Client: The target is a HAD family hydrolase from Actinomycetes.

Target sequence: MRRVAMYEAATLEEVWALIDRLAARSLVVDVEPLVALWDTDTATLDAGLDKTMARLESIPGRQSVLFATNSVRRPTALPGLAGARVGYRSSAVKPLRSKGYRELPRPGLVVGDQLATDGALAWRLGFGFVHYAPPRERVPAGPRLLMAFGELLRPLLFRPS

Starting minibinder: MIEKMLKEIKKAIKKLIKKYKKANKKKKEEILAYILILLIIAAQLKEIKKNNEAYKKFFKELGEDLSEFLEEIYEDLKD

Here is the predicted structure of the unmutated complex.
């Protein structure tokens, strides 16, 4: 068993800078809270996707971008990204469901706030993990509990970078 | 269905606990990581069961994904 590289980001701008610096060809991007907070409507999700894709346009080099949420919510439409395949996966059941990720071009990054789901997925795939730590006051109780559980996995799955 | 998957996870965790007791320090860490990930998956499946009873195709796919993950675990630990 091998640990994967983990990178910490406290802001979304730090996330984008890491993606650019690491020259990731494929991204698996969590939706909550990177694209839209929990308990927000479809319009907020759509706007968040538009904003995210505009930022990704400014740091070219992606061949694939896959948004993956364990929630059931879906956007109205999925914006494109020049030169890249873009997908959206609801009910992703990270890290259990693994089909479709292994074929993604490398180097790959998983970007998310949850060590136990996003991080574990990165570990299964041999992708780097960009761990985004949102302001705690914005995180509902369930995800906060999952974050705490995920800390048990931190020393087992990841190399700090 | 979900109940069968939960039983398979329970059996896998019991098997991993037996391997854990006999393993060296490095193997213990690997086994612990798999046990923790399986516990998270079990919690996810329980929540899905509460909210999504109607989706037979989805549950079949989850069963296949679990089988694949268990094979991955056992292949990784067989040496």
């Amino acid at each position: 068993m091998r640990r994967v590289a983990m990178y910490e980001a406290a802001t979304l701008e730090e996330v984008w800078a890491l993606i650019d610096r690491l020259a990731a060809r494929s991204l698996v991007v969590d939706v909550e809270p990177l694209v839209a907070l929990w308990d927000t409507d479809t319009a907020t999700l759509d706007a968040g996707l538009d904003k995210t894709m505009a930022r990704l346009e400014s740091i070219p080099g992606r061949q694939s971008v896959l948004f993956a949420t364990n929630s059931v919510r879906r956007p109205t439409a999925l914006p494109g990204l020049a030169g890249a395949r873009v997908g959206y996966r609801s009910s992703a059941v990270k890290p259990l469901r693994s089909k479709g990720y292994r074929e993604l071009p490398r180097p790959g990054l998983v970007v998310g706030d949850q060590l136990a789901t996003d991080g574990a997925l990165a570990w299964r795939l041999g992708f780097g993990f960009v761990h985004y730590a949102p302001p705690r006051e914005r995180v509902p109780a369930g995800p906060r509990l999952l974050m705490a559980f995920g800390e048990l996995l931190r020393p087992l799955l990841f190399r700090p970078s | 269905m979900i109940e069968k998957m939960l039983k398979e996870i329970k059996k896998a965790i019991k098997k991993l606990i037996k391997k854990y007791k006999k393993a060296n320090k490095k193997k213990k860490e690997e086994i612990l990581a798999y046990i923790l990930i399986l516990l998270i998956i079990a919690a996810q499946l329980k929540e899905i069961k509460k909210n999504n009873e109607a989706y037979k195709k989805f549950f079949k796919e989850l069963g296949e994904d679990l089988s694949e993950f268990l094979e991955e675990i056992y292949e990784d630990l067989k040496d």

Consultant: All structures here, and all verdicts on whether an edit strengthens, weakens or preserves binding, are computed rather than measured.

Client: For the first step, would I37F be preferred over the starting binder?

Consultant: No, it is predicted to bind far worse and is dropped. Ile37, in the binder's second helix, rests against the target's Ala120, Trp123 and Leu153. Phenylalanine keeps these partners and adds Leu157, but its rigid ring may be too bulky to sit comfortably there.

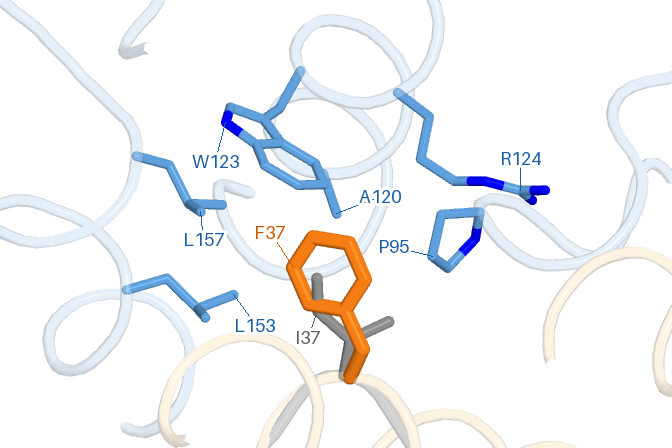
I37F near target Ala120, Trp123, Leu153 and Leu157, with the old side chain gray, the new one orange and the target blue. Throughout, dashed lines are the polar contacts of just the one model drawn; the text goes by what most predictions agree on, which may be fewer bonds.

Client: Do Q44L and F69D together make the association less stable?

Consultant: Yes, far less stable in the prediction. Binder Gln44 hydrogen-bonds to the backbone of target Lys94, which leucine's side chain cannot do, and Phe69, in the third helix, lies against target Arg124. The variant has no reliable placement, so neither edit can be singled out.

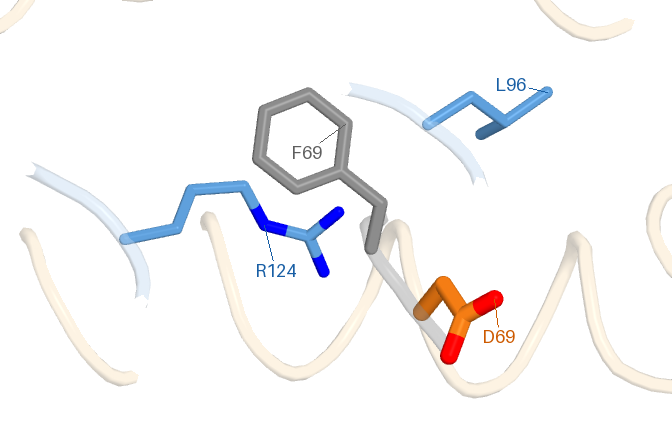
F69D near target Leu96 and Arg124, with the variant laid onto the earlier pose.

Client: Is K57E likely to hurt the interaction?

Consultant: No, it is predicted to help, and it joins the incumbent, the best design so far. Neither residue at this third-helix position touches the target consistently, and binder Ala33 loses target Met1, so contacts don't explain the gain. Negative charge may suit the target's arginine- and lysine-rich surface from a distance.

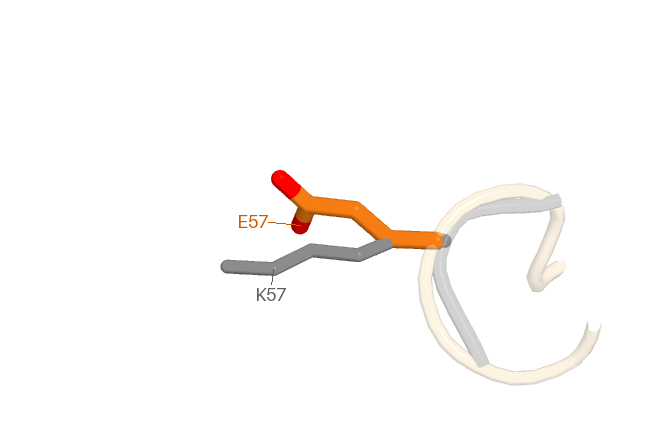
K57E, with no target residue close enough to be drawn.

Client: Would L36I be preferred over the incumbent?

Consultant: No, neither is expected to bind better, so Leu36 stays. From the second helix it reaches the target's Phe149, Leu152 and Leu153, while isoleucine keeps only Leu153. This greasy patch apparently tolerates a different nonpolar shape.

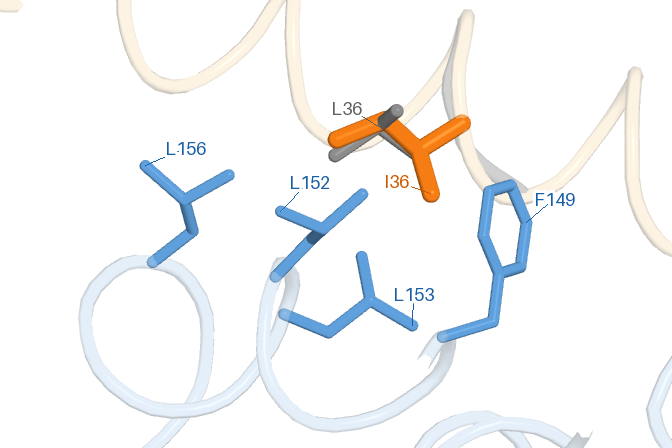
L36I near target Phe149, Leu152, Leu153 and Leu156.

Client: Does F69D alone destabilize the complex?

Consultant: Yes, predicted stability falls. Aspartate leaves target Arg124 for Leu96 and Arg97, forming a salt bridge with the latter. The binder shifts, gaining contacts around target Trp123 but losing others, including its Gln44 hydrogen bond. The new charge pair seems a poor substitute for the ring.

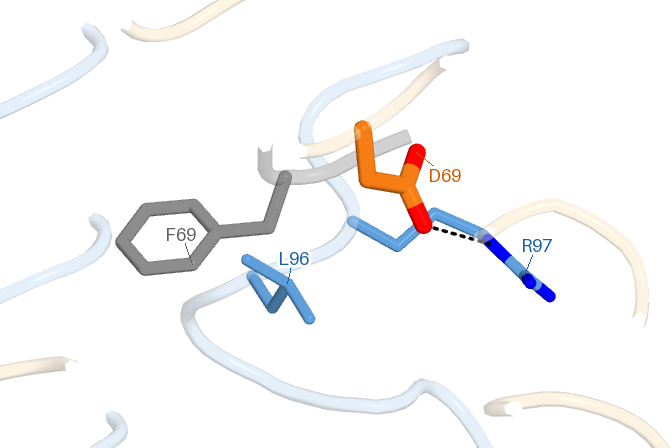
F69D near target Leu96 and Arg97, with the old binder laid onto the new pose.

Client: Is I41V likely to harm binding?

Consultant: No, predicted binding stays about the same, and Ile41 remains. Both side chains reach from the second helix to target Leu96, which binder Phe69 now touches too. Valine is shorter but branches in the same place, which appears sufficient.

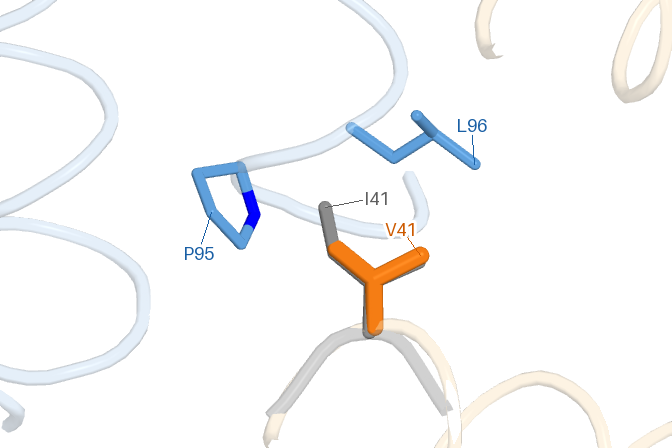
I41V near target Pro95 and Leu96.

Client: Would E29R with A33Q engage the target better?

Consultant: No, the incumbent is predicted to bind better. In the second helix, Glu29 forms a salt bridge with target Arg3. Arginine puts like charges together there, though it hydrogen-bonds to the backbone of target Pro155. Gln33 extends alanine's contact with target Leu156 to Trp123 and Leu157, bringing a polar group into greasy surroundings. Either edit could be responsible.

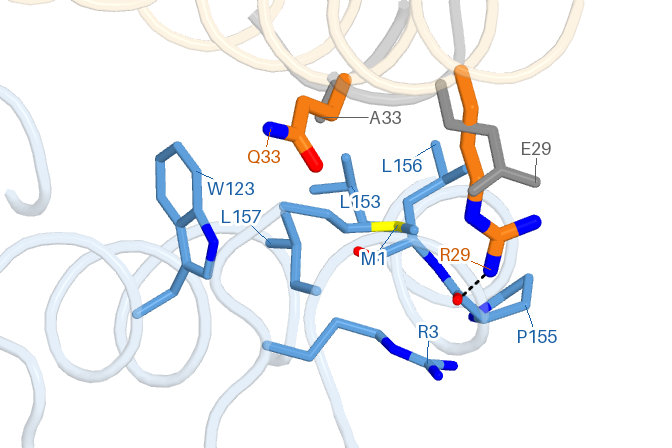
E29R and A33Q near target Arg3, Trp123, Pro155, Leu156 and Leu157.

Client: Does E61Q make the association less stable?

Consultant: No, computed stability is about the same, so Glu61 stays. Its salt bridge from the third helix to target Arg97 becomes a hydrogen bond, suggesting that a neutral polar partner is enough.

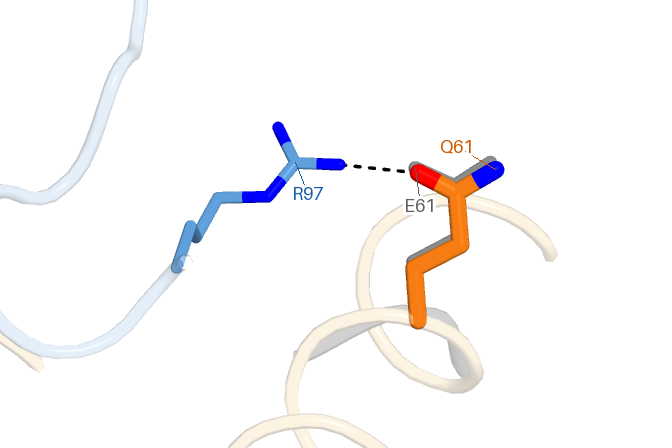
E61Q beside target Arg97.

Client: Is F69Q likely to hurt?

Consultant: Yes, the predicted loss is large. Glutamine trades target Arg124 for Leu96 and Arg97, hydrogen-bonding to the latter's backbone. The binder shifts much as it does with aspartate, losing the Gln44 hydrogen bond and Glu29's hold on target Arg3 and Leu156. Since glutamine is neutral, the missing ring looks more important than added charge.

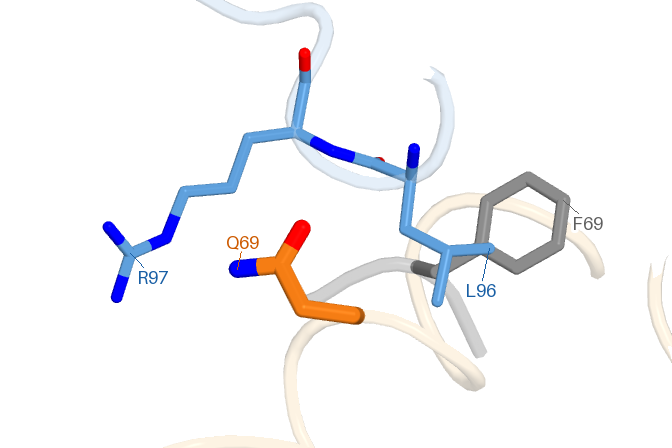
F69Q near target Leu96 and Arg97, with the old binder laid onto the new pose.

Client: Would E61Q with L62W be preferred?

Consultant: No, the predictions favor the incumbent. Gln61 again hydrogen-bonds to target Arg97. Trp62 keeps leucine's contacts with target Val93 and Arg97 and adds Ser91, but neighboring binder Phe58 loses Val93 and Arg97. Because E61Q alone changes little, crowding by tryptophan is the likelier cause.

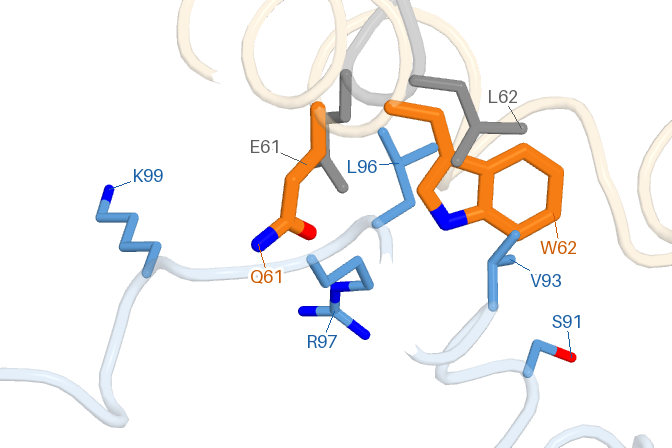
L62W and E61Q near target Ser91, Val93 and Arg97.

Client: Does E64N destabilize the complex?

Consultant: No, predicted stability barely changes, and the edit is not kept. In the incumbent, third-helix Glu64 only grazes target Lys99, and asparagine has no lasting partner. There seems little to lose here.

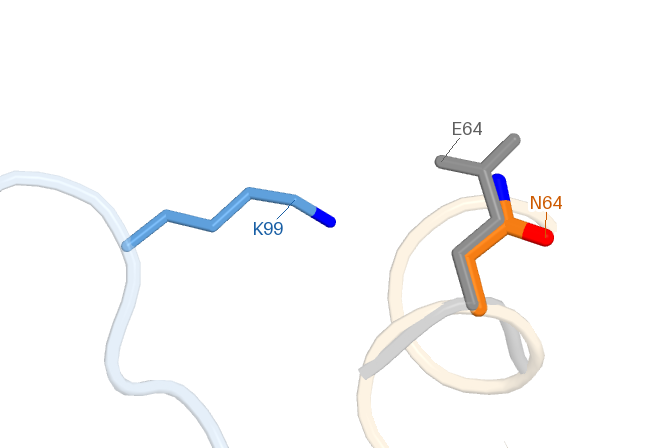
E64N near target Lys99.

Client: Is I41L likely to harm the interaction?

Consultant: Yes, it is predicted to weaken it. Leucine still meets target Leu96 and adds Pro95. Isoleucine and valine both branch next to the backbone, whereas leucine branches farther out and may press awkwardly into this target loop.

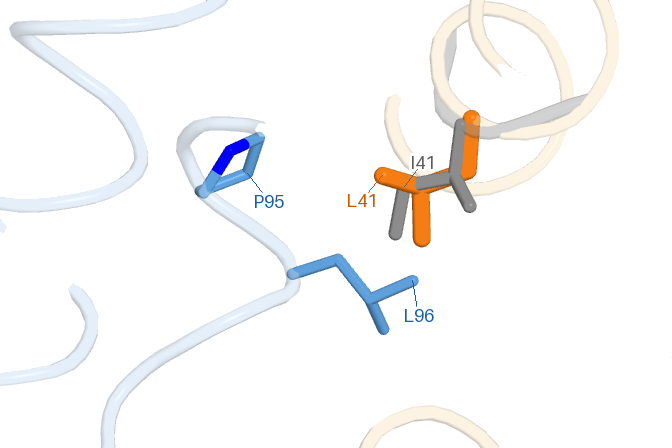
I41L near target Pro95 and Leu96.

Client: Would E29Y with I41F beat the incumbent?

Consultant: No, it is expected to bind far worse. Tyr29 keeps target Leu156 but gives up the salt bridge to Arg3. Phe41, like leucine, touches target Pro95 as well as Leu96, and binder Ile37 slips off target Ala120 and Leu153. Lost charge pairing and excess bulk could both contribute.

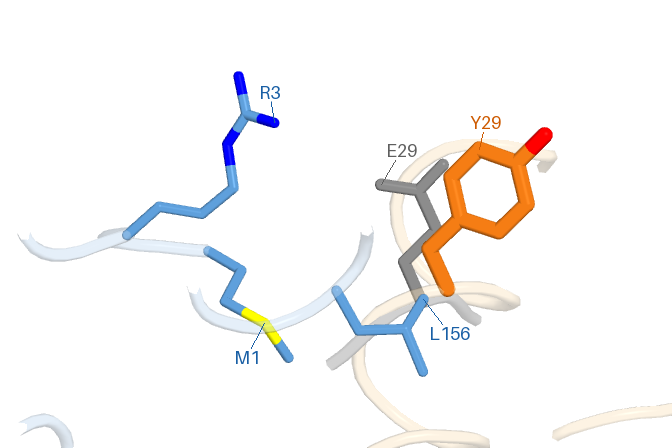
E29Y near target Met1, Arg3 and Leu156.

Client: Does F69E make the association less stable?

Consultant: Yes, much less stable by prediction. Glutamate forms a salt bridge with target Arg124, hydrogen-bonds to Ser98 and touches Leu96 and Arg97. Meanwhile binder Glu29, Leu36 and Asp65 lose target Leu156, Leu152 and Leu96, respectively. Even complementary charge apparently cannot replace a broad nonpolar face against the arginine.

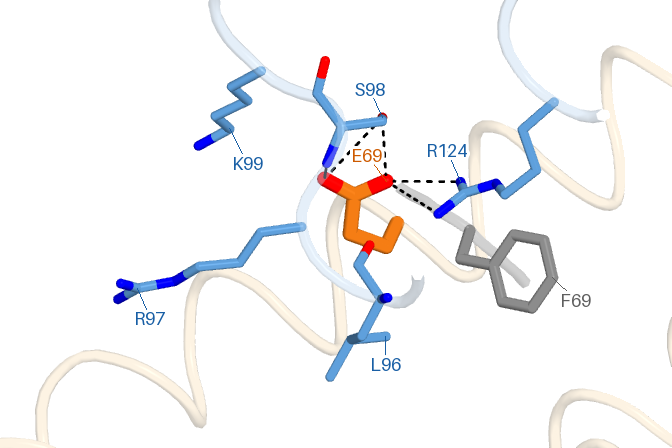
F69E near target Leu96, Arg97, Ser98 and Arg124.

Client: Are F58V and G63Q together likely to hurt?

Consultant: No, they are predicted to help, and both join K57E in the incumbent. Phe58 covers target Ser91, Val93 and Arg97, while valine touches only Arg97. Binder Tyr55 now meets target Val72 and Ser91 and hydrogen-bonds to the backbone of Asn70, although binder Asp65 loses its salt bridge to Arg97. Gln63 has no regular target partner. Valine may make room for the tyrosine, and replacing flexible glycine may steady the third helix, but their shares cannot be separated.

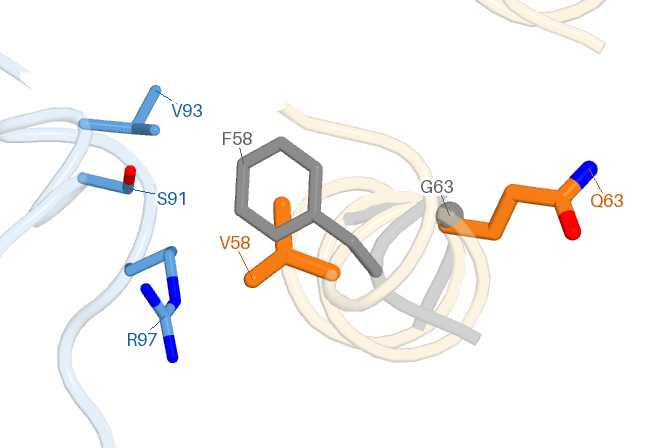
F58V and G63Q, with target Ser91, Val93 and Arg97.

Client: Would K26D with E61Q be preferred?

Consultant: No, predicted binding is about equal, so neither is kept. Position 26, in the second helix, only brushes target Met1 with either charge, and Gln61 again swaps the salt bridge to target Arg97 for a hydrogen bond.

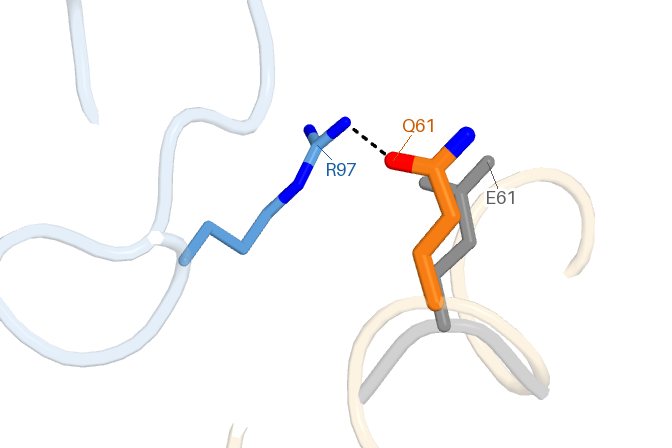
E61Q next to target Arg97.

Client: Does L62A destabilize the complex?

Consultant: Yes, the computed loss is large. Leucine sits against target Val93 and Arg97, whereas alanine hardly reaches Leu96 and Arg97. Binder Tyr55 also loses its bond to target Asn70, though binder Gln44 and Asp65 gain hydrogen bonds. Alanine probably leaves a gap where tryptophan seems to crowd, pointing to a medium-sized side chain.

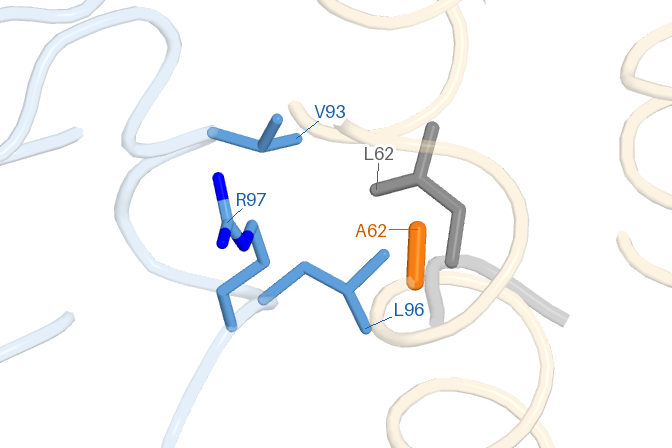
L62A near target Val93, Leu96 and Arg97.

Client: Are Y34F and F69I likely to hurt together?

Consultant: Yes, predicted binding weakens. Phe34, in the second helix, keeps tyrosine's contact with target Trp123 and adds Met1, and Ile69 still touches target Arg124. However, binder Glu29 loses its salt bridge, and Ile37 leaves target Ala120 and Leu153. Losing either the hydroxyl or the flat ring could alter the fit.

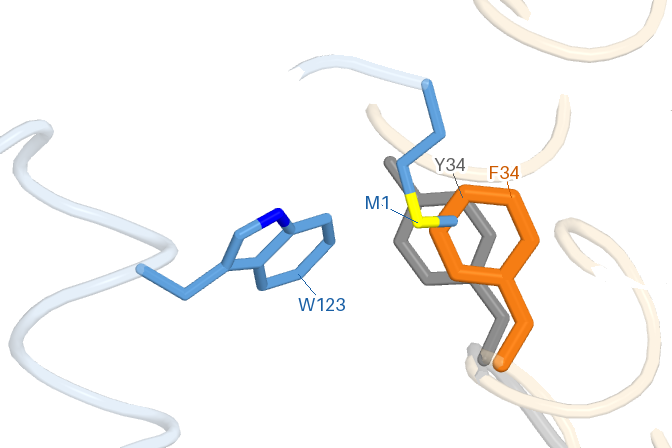
Y34F near target Met1 and Trp123.

Client: Which design is best overall?

Consultant: The one carrying K57E, F58V and G63Q. It is predicted to bind far better than the start, with a confidently modelled interface.

Its sequence is: MIEKMLKEIKKAIKKLIKKYKKANKKKKEEILAYILILLIIAAQLKEIKKNNEAYKEVFKELQEDLSEFLEEIYEDLKD

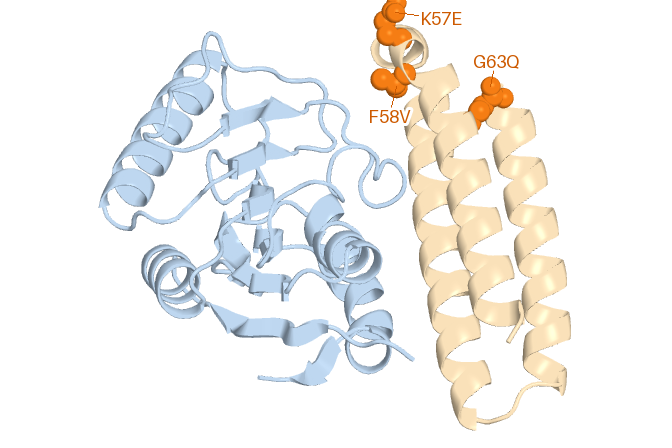
The final complex, with the target pale blue, the binder pale orange and the side chains that differ from the start as orange spheres.

Client: What does this target want from a binder?

Consultant: The predictions favor a second helix that lays aliphatic side chains, Leu32, Leu36, Ile37 and Ile40, across the target's nonpolar helical surface, including Ala120, Trp123, Phe149, Leu153 and Leu156. Binder position 36 also accepts isoleucine, and position 41 suits isoleucine or valine against target Leu96. Binder Glu29 pairs with target Arg3 and Gln44 with the Lys94 backbone, though both are changed only alongside other edits.

On the third helix, they favor Leu62 against target Val93 and Arg97, and Phe69 against Arg124. Glutamate is preferred to lysine at binder position 57, and Val58 with Gln63 does well, with Tyr55 reaching the target's Asn70 loop. Positions 26, 61 and 64 tolerate the polar swaps tried.

The predictions argue against a ring at binder position 37, leucine and probably phenylalanine at 41, very small or very large residues at 62, and polar or acidic residues at 69, even when these add contacts.